The target was the Fe-S cluster assembly iron-binding protein IscA from Actinomadura.

Target sequence: MLILTGAAAAAIRNLSSQSGLARDGGMRIAPGHDDPSLLTMAVTDRPASTDEVMEIDGTRLFLEPTTTAALRGKVLDARIGEHGHVVFVINAPSR

Starting nanobody, numbered sequentially along the chain: QVQLVESGGGMVQPGGSLRLSCAASGFTFRFYYMSWVRRAPGKGPEWVSSIYQGGGQILYADSVKGRFTISRDNAKNTLYLQMNSLKPEDTALYYCAKQNFLRDDGYIDWGQGTQVTVSS

Here is the predicted structure of the unmutated complex.
Amino acid sequence: MLILTGAAAAAIRNLSSQSGLARDGGMRIAPGHDDPSLLTMAVTDRPASTDEVMEIDGTRLFLEPTTTAALRGKVLDARIGEHGHVVFVINAPSR
Amino acid sequence: QVQLVESGGGMVQPGGSLRLSCAASGFTFRFYYMSWVRRAPGKGPEWVSSIYQGGGQILYADSVKGRFTISRDNAKNTLYLQMNSLKPEDTALYYCAKQNFLRDDGYIDWGQGTQVTVSS
């Protein structure tokens, strides 16, 4: 199971609400199109039919099926980047 | 194959205007938060502007705020940058990029760029 920090949960909620998408919207993590070893994260208006959906404080995170296995036990965190938009970080579990 | 093809660059005098376009193909354009990034001669990439999938949230670098307007047409898979009141410091190669929220200044893909030159 992917673990979210409070900062990550809040950031997902804020981005989802700010995007002007339908209430089914959320953030989606998936392998990159051209480089499947690179993970991508973006706002989307709905999950793919095969995505795993995580409910997070009234908002949603969608995980592409292969991404769910790859992120087991990892920690998703967030901070504000130098451009004023949020940057998410995936960290290994604490030792 | 993901393709992002920028166009609309050129030479213009200070105070002039240009409209850049980015034609997207090979991916579901409406799912991505899109950005314009520029690279001035001898410098690294500088973020210019970003726009959410539906256009609801728009961000600008302070250096272009009030002069540049980002927009998108999801039906035509096209991203735009209207650049007004151009200055010599806006001279750069301008790239269209798919934003990746998993990295500081992270982009999933970008094109080859279109040159903007602002000079007398």

All structures and outcomes here came from computed predictions, not from measurements.

## Round 1: Y33N+Y52F

The substitutions Y33N+Y52F were predicted to be damaging relative to the starting design. In the binder's CDR2, Y52 had rested against target helix residues L15, Q18 and S19, while Y33 in CDR1 only grazed target H85. The pair removed a hydroxyl at 52 and an aromatic ring at 33, but the variant could not be placed reliably on the target, and neither loss could be singled out.

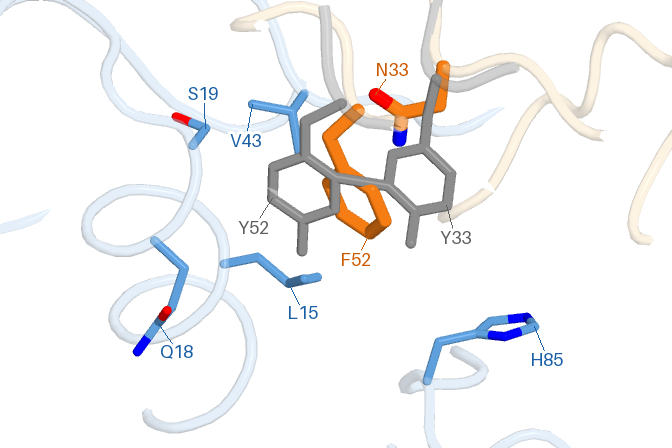
Y33N+Y52F is laid onto the earlier design's pose, with old side chains in gray, new ones in orange and target residues L15, Q18, S19, V43 and H85 in blue. In every panel, a dashed line is a polar contact in that particular model; the text counts only contacts that most of the models share.

## Round 2: Y52L

Y52L alone was expected to give a weaker binder than the starting design. Leucine remained hydrophobic but lacked the reach, flat face and hydroxyl of tyrosine, so it may have fitted the target helix less well. No dependable model of the complex emerged to confirm this.

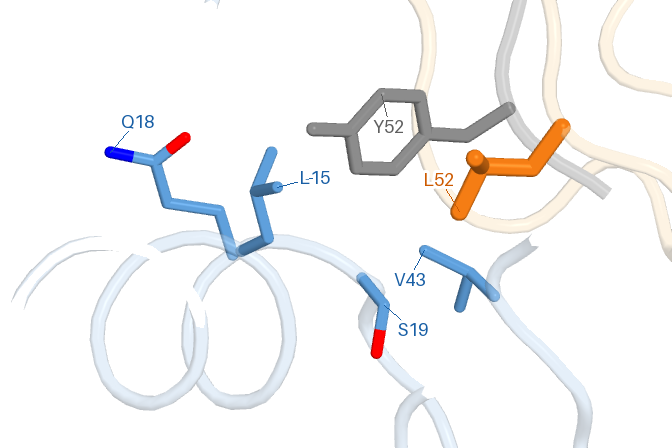
Y52L is shown with target residues L15, Q18, S19 and V43.

## Round 3: F101V

In CDR3, F101V was predicted to be severely damaging, and the starting design remained the running best. F101 had contacted target L15, M27, M41 and F88, and its backbone had hydrogen-bonded to those of M41 and F88. The variant had no trustworthy pose. Valine, short and branched next to the backbone, probably filled this hydrophobic site poorly.

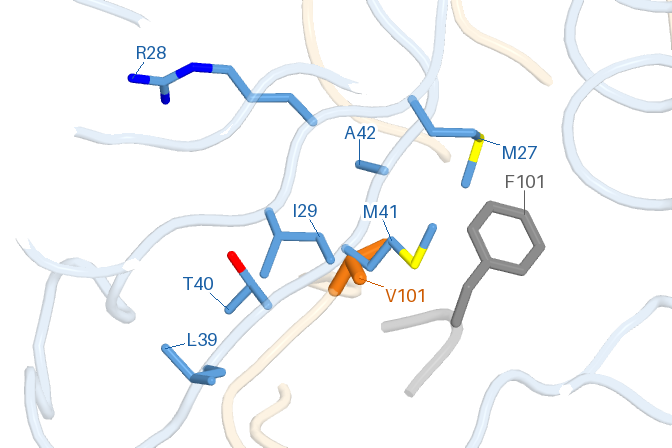
F101V is laid onto the earlier design's pose, near target residues including M27, L39 and M41.

## Round 4: F31L+F101L

F31L+F101L was predicted to be advantageous and became the running best. In CDR1, F31 had only skimmed target V43, T44 and D45, whereas L31 settled against them and reached L21. L101 kept the backbone hydrogen bonds and packing with target M41 and F88, but gave up L15 and M27.

Elsewhere, binder Y33 closed on target H85 and binder L59 on G84, while binder Q53 lost V43. The closer fit of leucine at 31 could explain the gain, although neither substitution was tested alone.

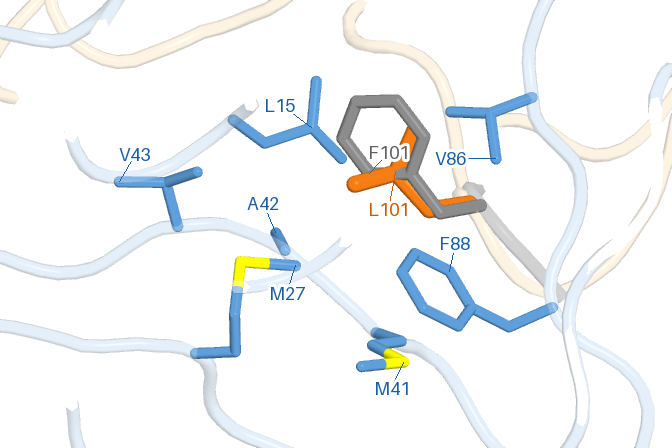
F101L is shown among target residues including L15, M27, M41 and F88.

## Round 5: L31D+Y33R

A much weaker binder was expected from L31D+Y33R. Both substitutions put charges where uncharged side chains had packed, L31 on the target patch around V43 and Y33 on target H85. Aspartate may have been repelled by target D45, and either charge could have been costly to bury, but the variant's placement was too uncertain to tell.

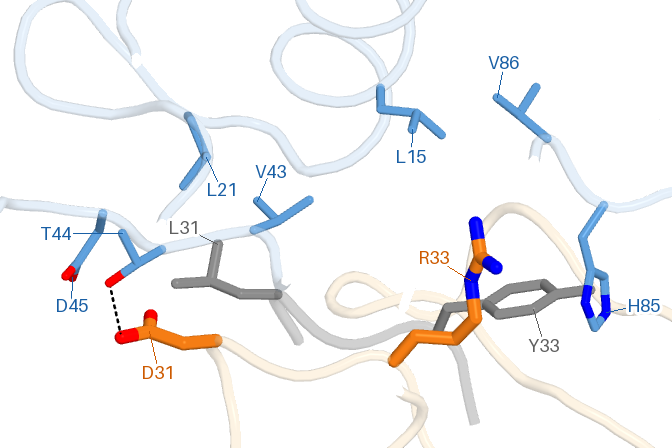
L31D+Y33R appears with target residues including L21, V43, D45 and H85.

## Round 6: N100M

N100M was predicted to be highly damaging. In CDR3, N100 had hydrogen-bonded to the backbone of target L39 and M41 while lying against T40. An asparagine amide can both donate and accept hydrogen bonds, which suits the exposed edge of a strand. Methionine offers no equivalent, a likely reason for the decline, though no reliable complex was obtained.

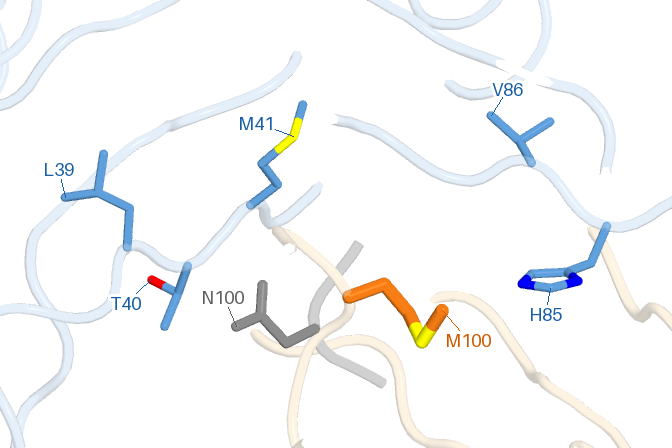
N100M is shown with target residues L39, T40, M41, H85 and V86.

## Round 7: L31K+D104S

The L31K+D104S variant was expected to be a far weaker binder than the running best. In CDR3, D104 had formed a salt bridge with target R79, touched G81 and hydrogen-bonded to the backbone of E82. Serine could not supply that charge pairing, and lysine brought a charge to the partly hydrophobic patch that L31 had occupied. Either could have contributed, and the new contacts were unresolved.

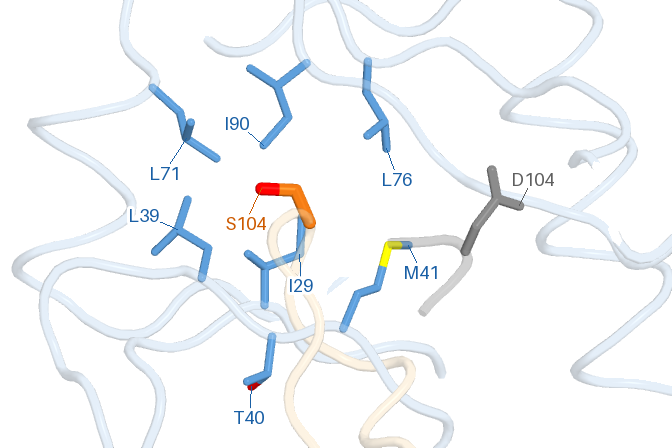
D104S is laid onto the earlier design's pose, with target residues including I29, L39, M41 and I90.

## Round 8: T28Y+Q57S

T28Y+Q57S was predicted to be strongly damaging. Both positions lay at the rim of the interface, with T28 of CDR1 just brushing target D45 and Q57 of CDR2 just brushing target G84. Such slight contacts did not explain so large an effect, and the variant gave no convincing pose.

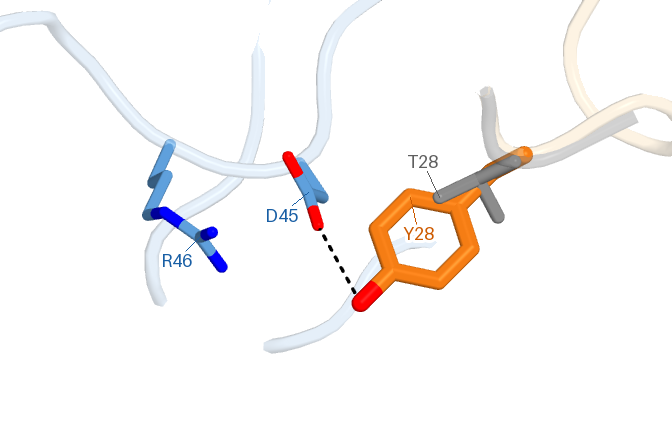
T28Y is shown beside target residues D45 and R46.

## Round 9: L31S+N100T

Combining L31S+N100T was expected to produce a much weaker binder. Serine offered little surface to replace the packing of L31 on target L21 and V43. Threonine was polar but lacked the amide of N100, and perhaps could not bond to the backbone of target L39 and M41. The complex was not modelled with confidence, and the two effects could not be separated.

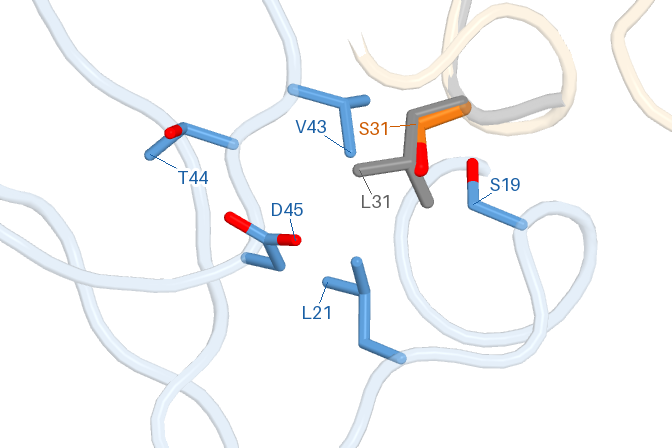
L31S is laid onto the earlier design's pose, with target residues S19, L21, V43, T44 and D45.

## Round 10: R103L+D104V

The CDR3 pair R103L+D104V was predicted to be very damaging. R103 had made only glancing contact with target L38, H85 and V87, whereas D104 had held the salt bridge to target R79. Loss of that bridge, shared with round 7, was a plausible cause, but D104 was never changed alone and this variant had no credible pose.

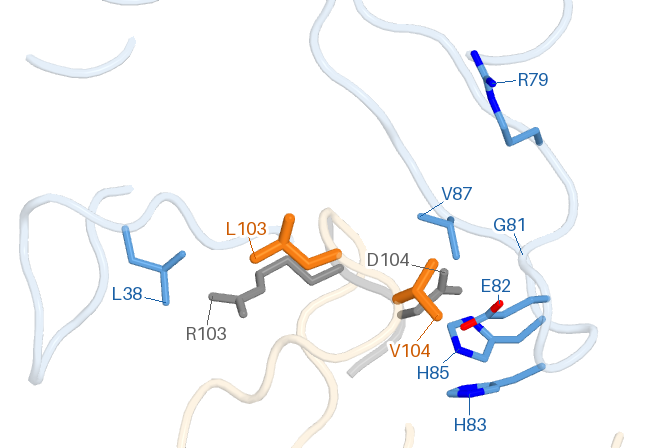
R103L+D104V appears with target residues including L38, R79, E82 and V87.

## Round 11: T28N

T28N was predicted to be tolerated, with essentially no change. Asparagine turned a marginal contact with target D45 into a hydrogen bond, while binder Q53 lost its packing against target S19. A hydrogen bond at the rim competes with water and may have added little. The round 4 design remained the running best.

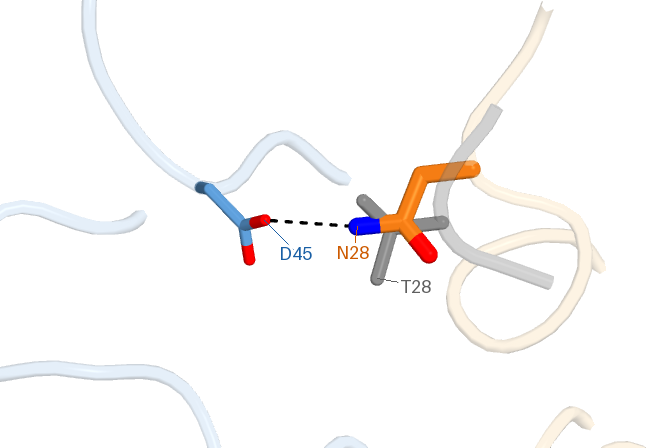
T28N is shown beside target residue D45.

## Round 12: Y33L+R103G

Y33L+R103G was predicted to be highly advantageous, and both substitutions were carried forward. L33 preserved the packing on target H85 with a smaller side chain. Where R103 had scarcely met the target, G103 made a backbone-to-backbone hydrogen bond with F88. Glycine's conformational freedom may have let CDR3 lie closer along that strand, although its share of the gain was not isolated.

Binder T28 also gained a hydrogen bond to target D45, and binder Q99 reached target H85. Binder L102 exchanged target T40 and M41 for V89, and binder L101 lost its packing on M41.

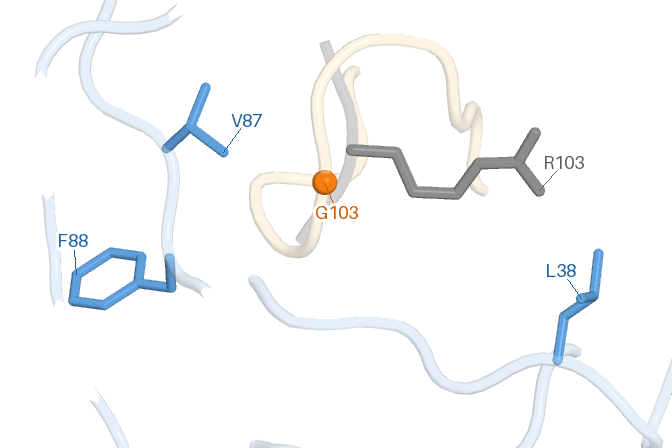
R103G is shown with target residues L38, V87 and F88.

## Round 13: Q53S

Q53S was expected to give a weaker binder than the new running best and was not kept. In CDR2, Q53 had both hydrogen-bonded to target S19 and packed against it. Serine retained only the hydrogen bond, which suggested that the length of glutamine provided useful contact with the helix.

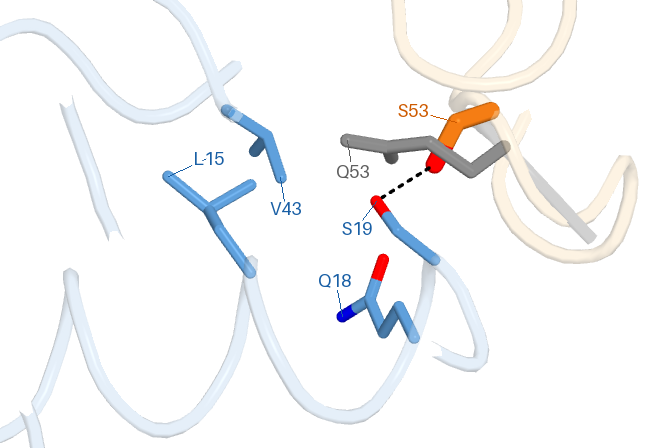
Q53S is shown with target residues L15, Q18, S19 and V43.

## Round 14: S50T

A stronger binder was expected from S50T, which joined the running best. In CDR2, S50 had hardly reached target H85, whereas threonine packed against it, probably because its extra methyl group filled a small gap. Nearby, binder Q53 traded its packing on target S19 for a hydrogen bond to the backbone of L15.

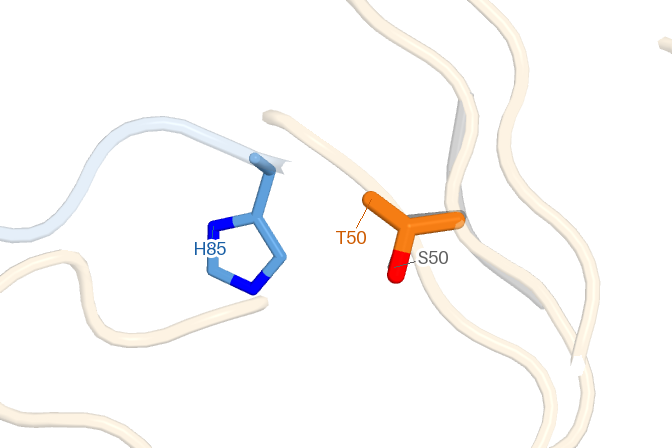
S50T is shown beside target residue H85.

## Round 15: N100S

N100S was predicted to be damaging. Serine lost the hydrogen bonds to target L39 and M41 and the packing on T40, making only faint contact with H85. Binder Q99 gained a hydrogen bond to target H85, but binder T50 lost its packing there, and binder L31 lost target L21 and D45. Together with rounds 6 and 9, this suggested that the site needed the reach and geometry of an amide as well as polarity.

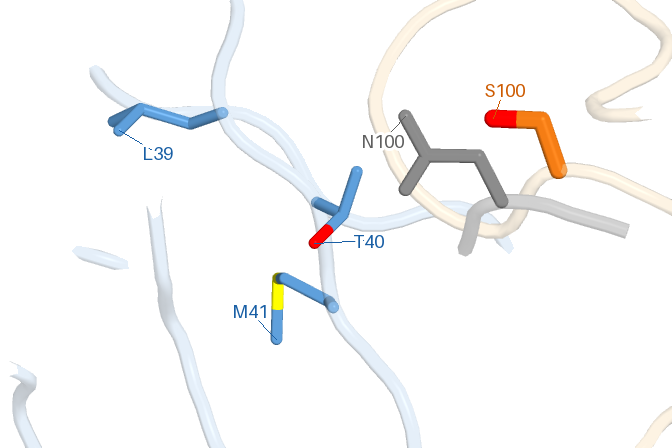
N100S is shown with target residues L39, T40 and M41.

## Round 16: L31N+L101V

L31N+L101V was expected to yield a far weaker binder. L31 had been nestled against target S19, L21, V43, T44 and D45, and L101 had combined packing with backbone hydrogen bonds at target M41 and F88. No reliable pose emerged. Valine at 101 had already been unfavorable alone in round 3, and a polar side chain at 31 may have added to the cost.

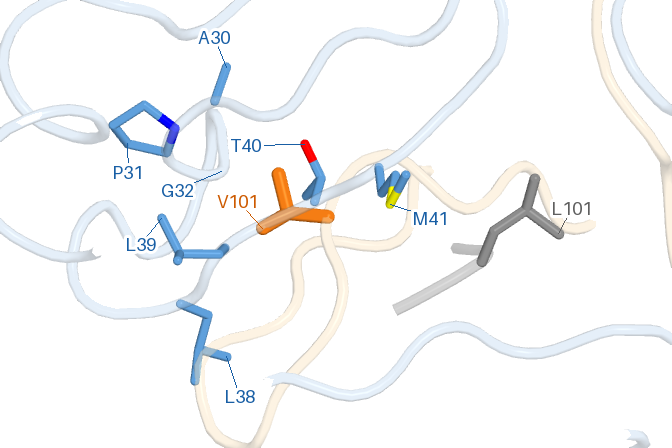
L101V is laid onto the earlier design's pose, with target residues including L38, L39, T40 and M41.

## The final design and the target's preferences

The best design overall was that of round 14, carrying F31L+Y33L+S50T+F101L+R103G. Its interface was modelled with confidence, and it was expected to be a much stronger binder than the starting design.

Final sequence: QVQLVESGGGMVQPGGSLRLSCAASGFTFRLYLMSWVRRAPGKGPEWVSTIYQGGGQILYADSVKGRFTISRDNAKNTLYLQMNSLKPEDTALYYCAKQNLLGDDGYIDWGQGTQVTVSS

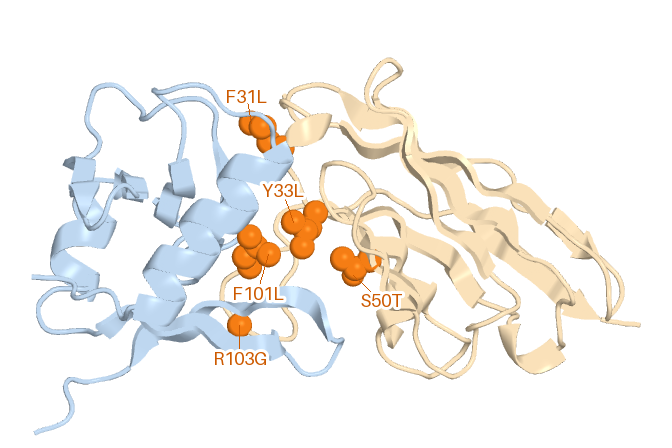
The whole final complex is shown with the target in pale blue, the binder in pale orange and the side chains that differ from the start as orange spheres.

The predictions favored a CDR3 that hydrogen-bonded to the backbone of the target's strands. This meant asparagine at 100 for target L39 and M41, leucine at 101 for packing and backbone pairing with M41 and F88, and glycine at 103 for further pairing with F88. Binder L102 added hydrophobic contact with target L39, F88, V89 and I90, and an acidic residue at 104 complemented target R79.

Around this core, the predictions favored leucine at 31 against target L21 and V43, and compact, uncharged side chains around target H85, namely leucine at 33 and threonine at 50. The target helix was best served by glutamine at 53, long enough to bond with L15 and S19, and tyrosine at 52, which in the final model packed against target L15 and H85 and hydrogen-bonded to the backbone of V86.

The clearest things to avoid, each predicted from single substitutions, were valine at 101, replacement of N100, leucine at 52 and serine at 53. On the less direct evidence of paired substitutions, the predictions also disfavored charged or small polar residues at 31 and 33, loss of the acid at 104, and T28Y+Q57S.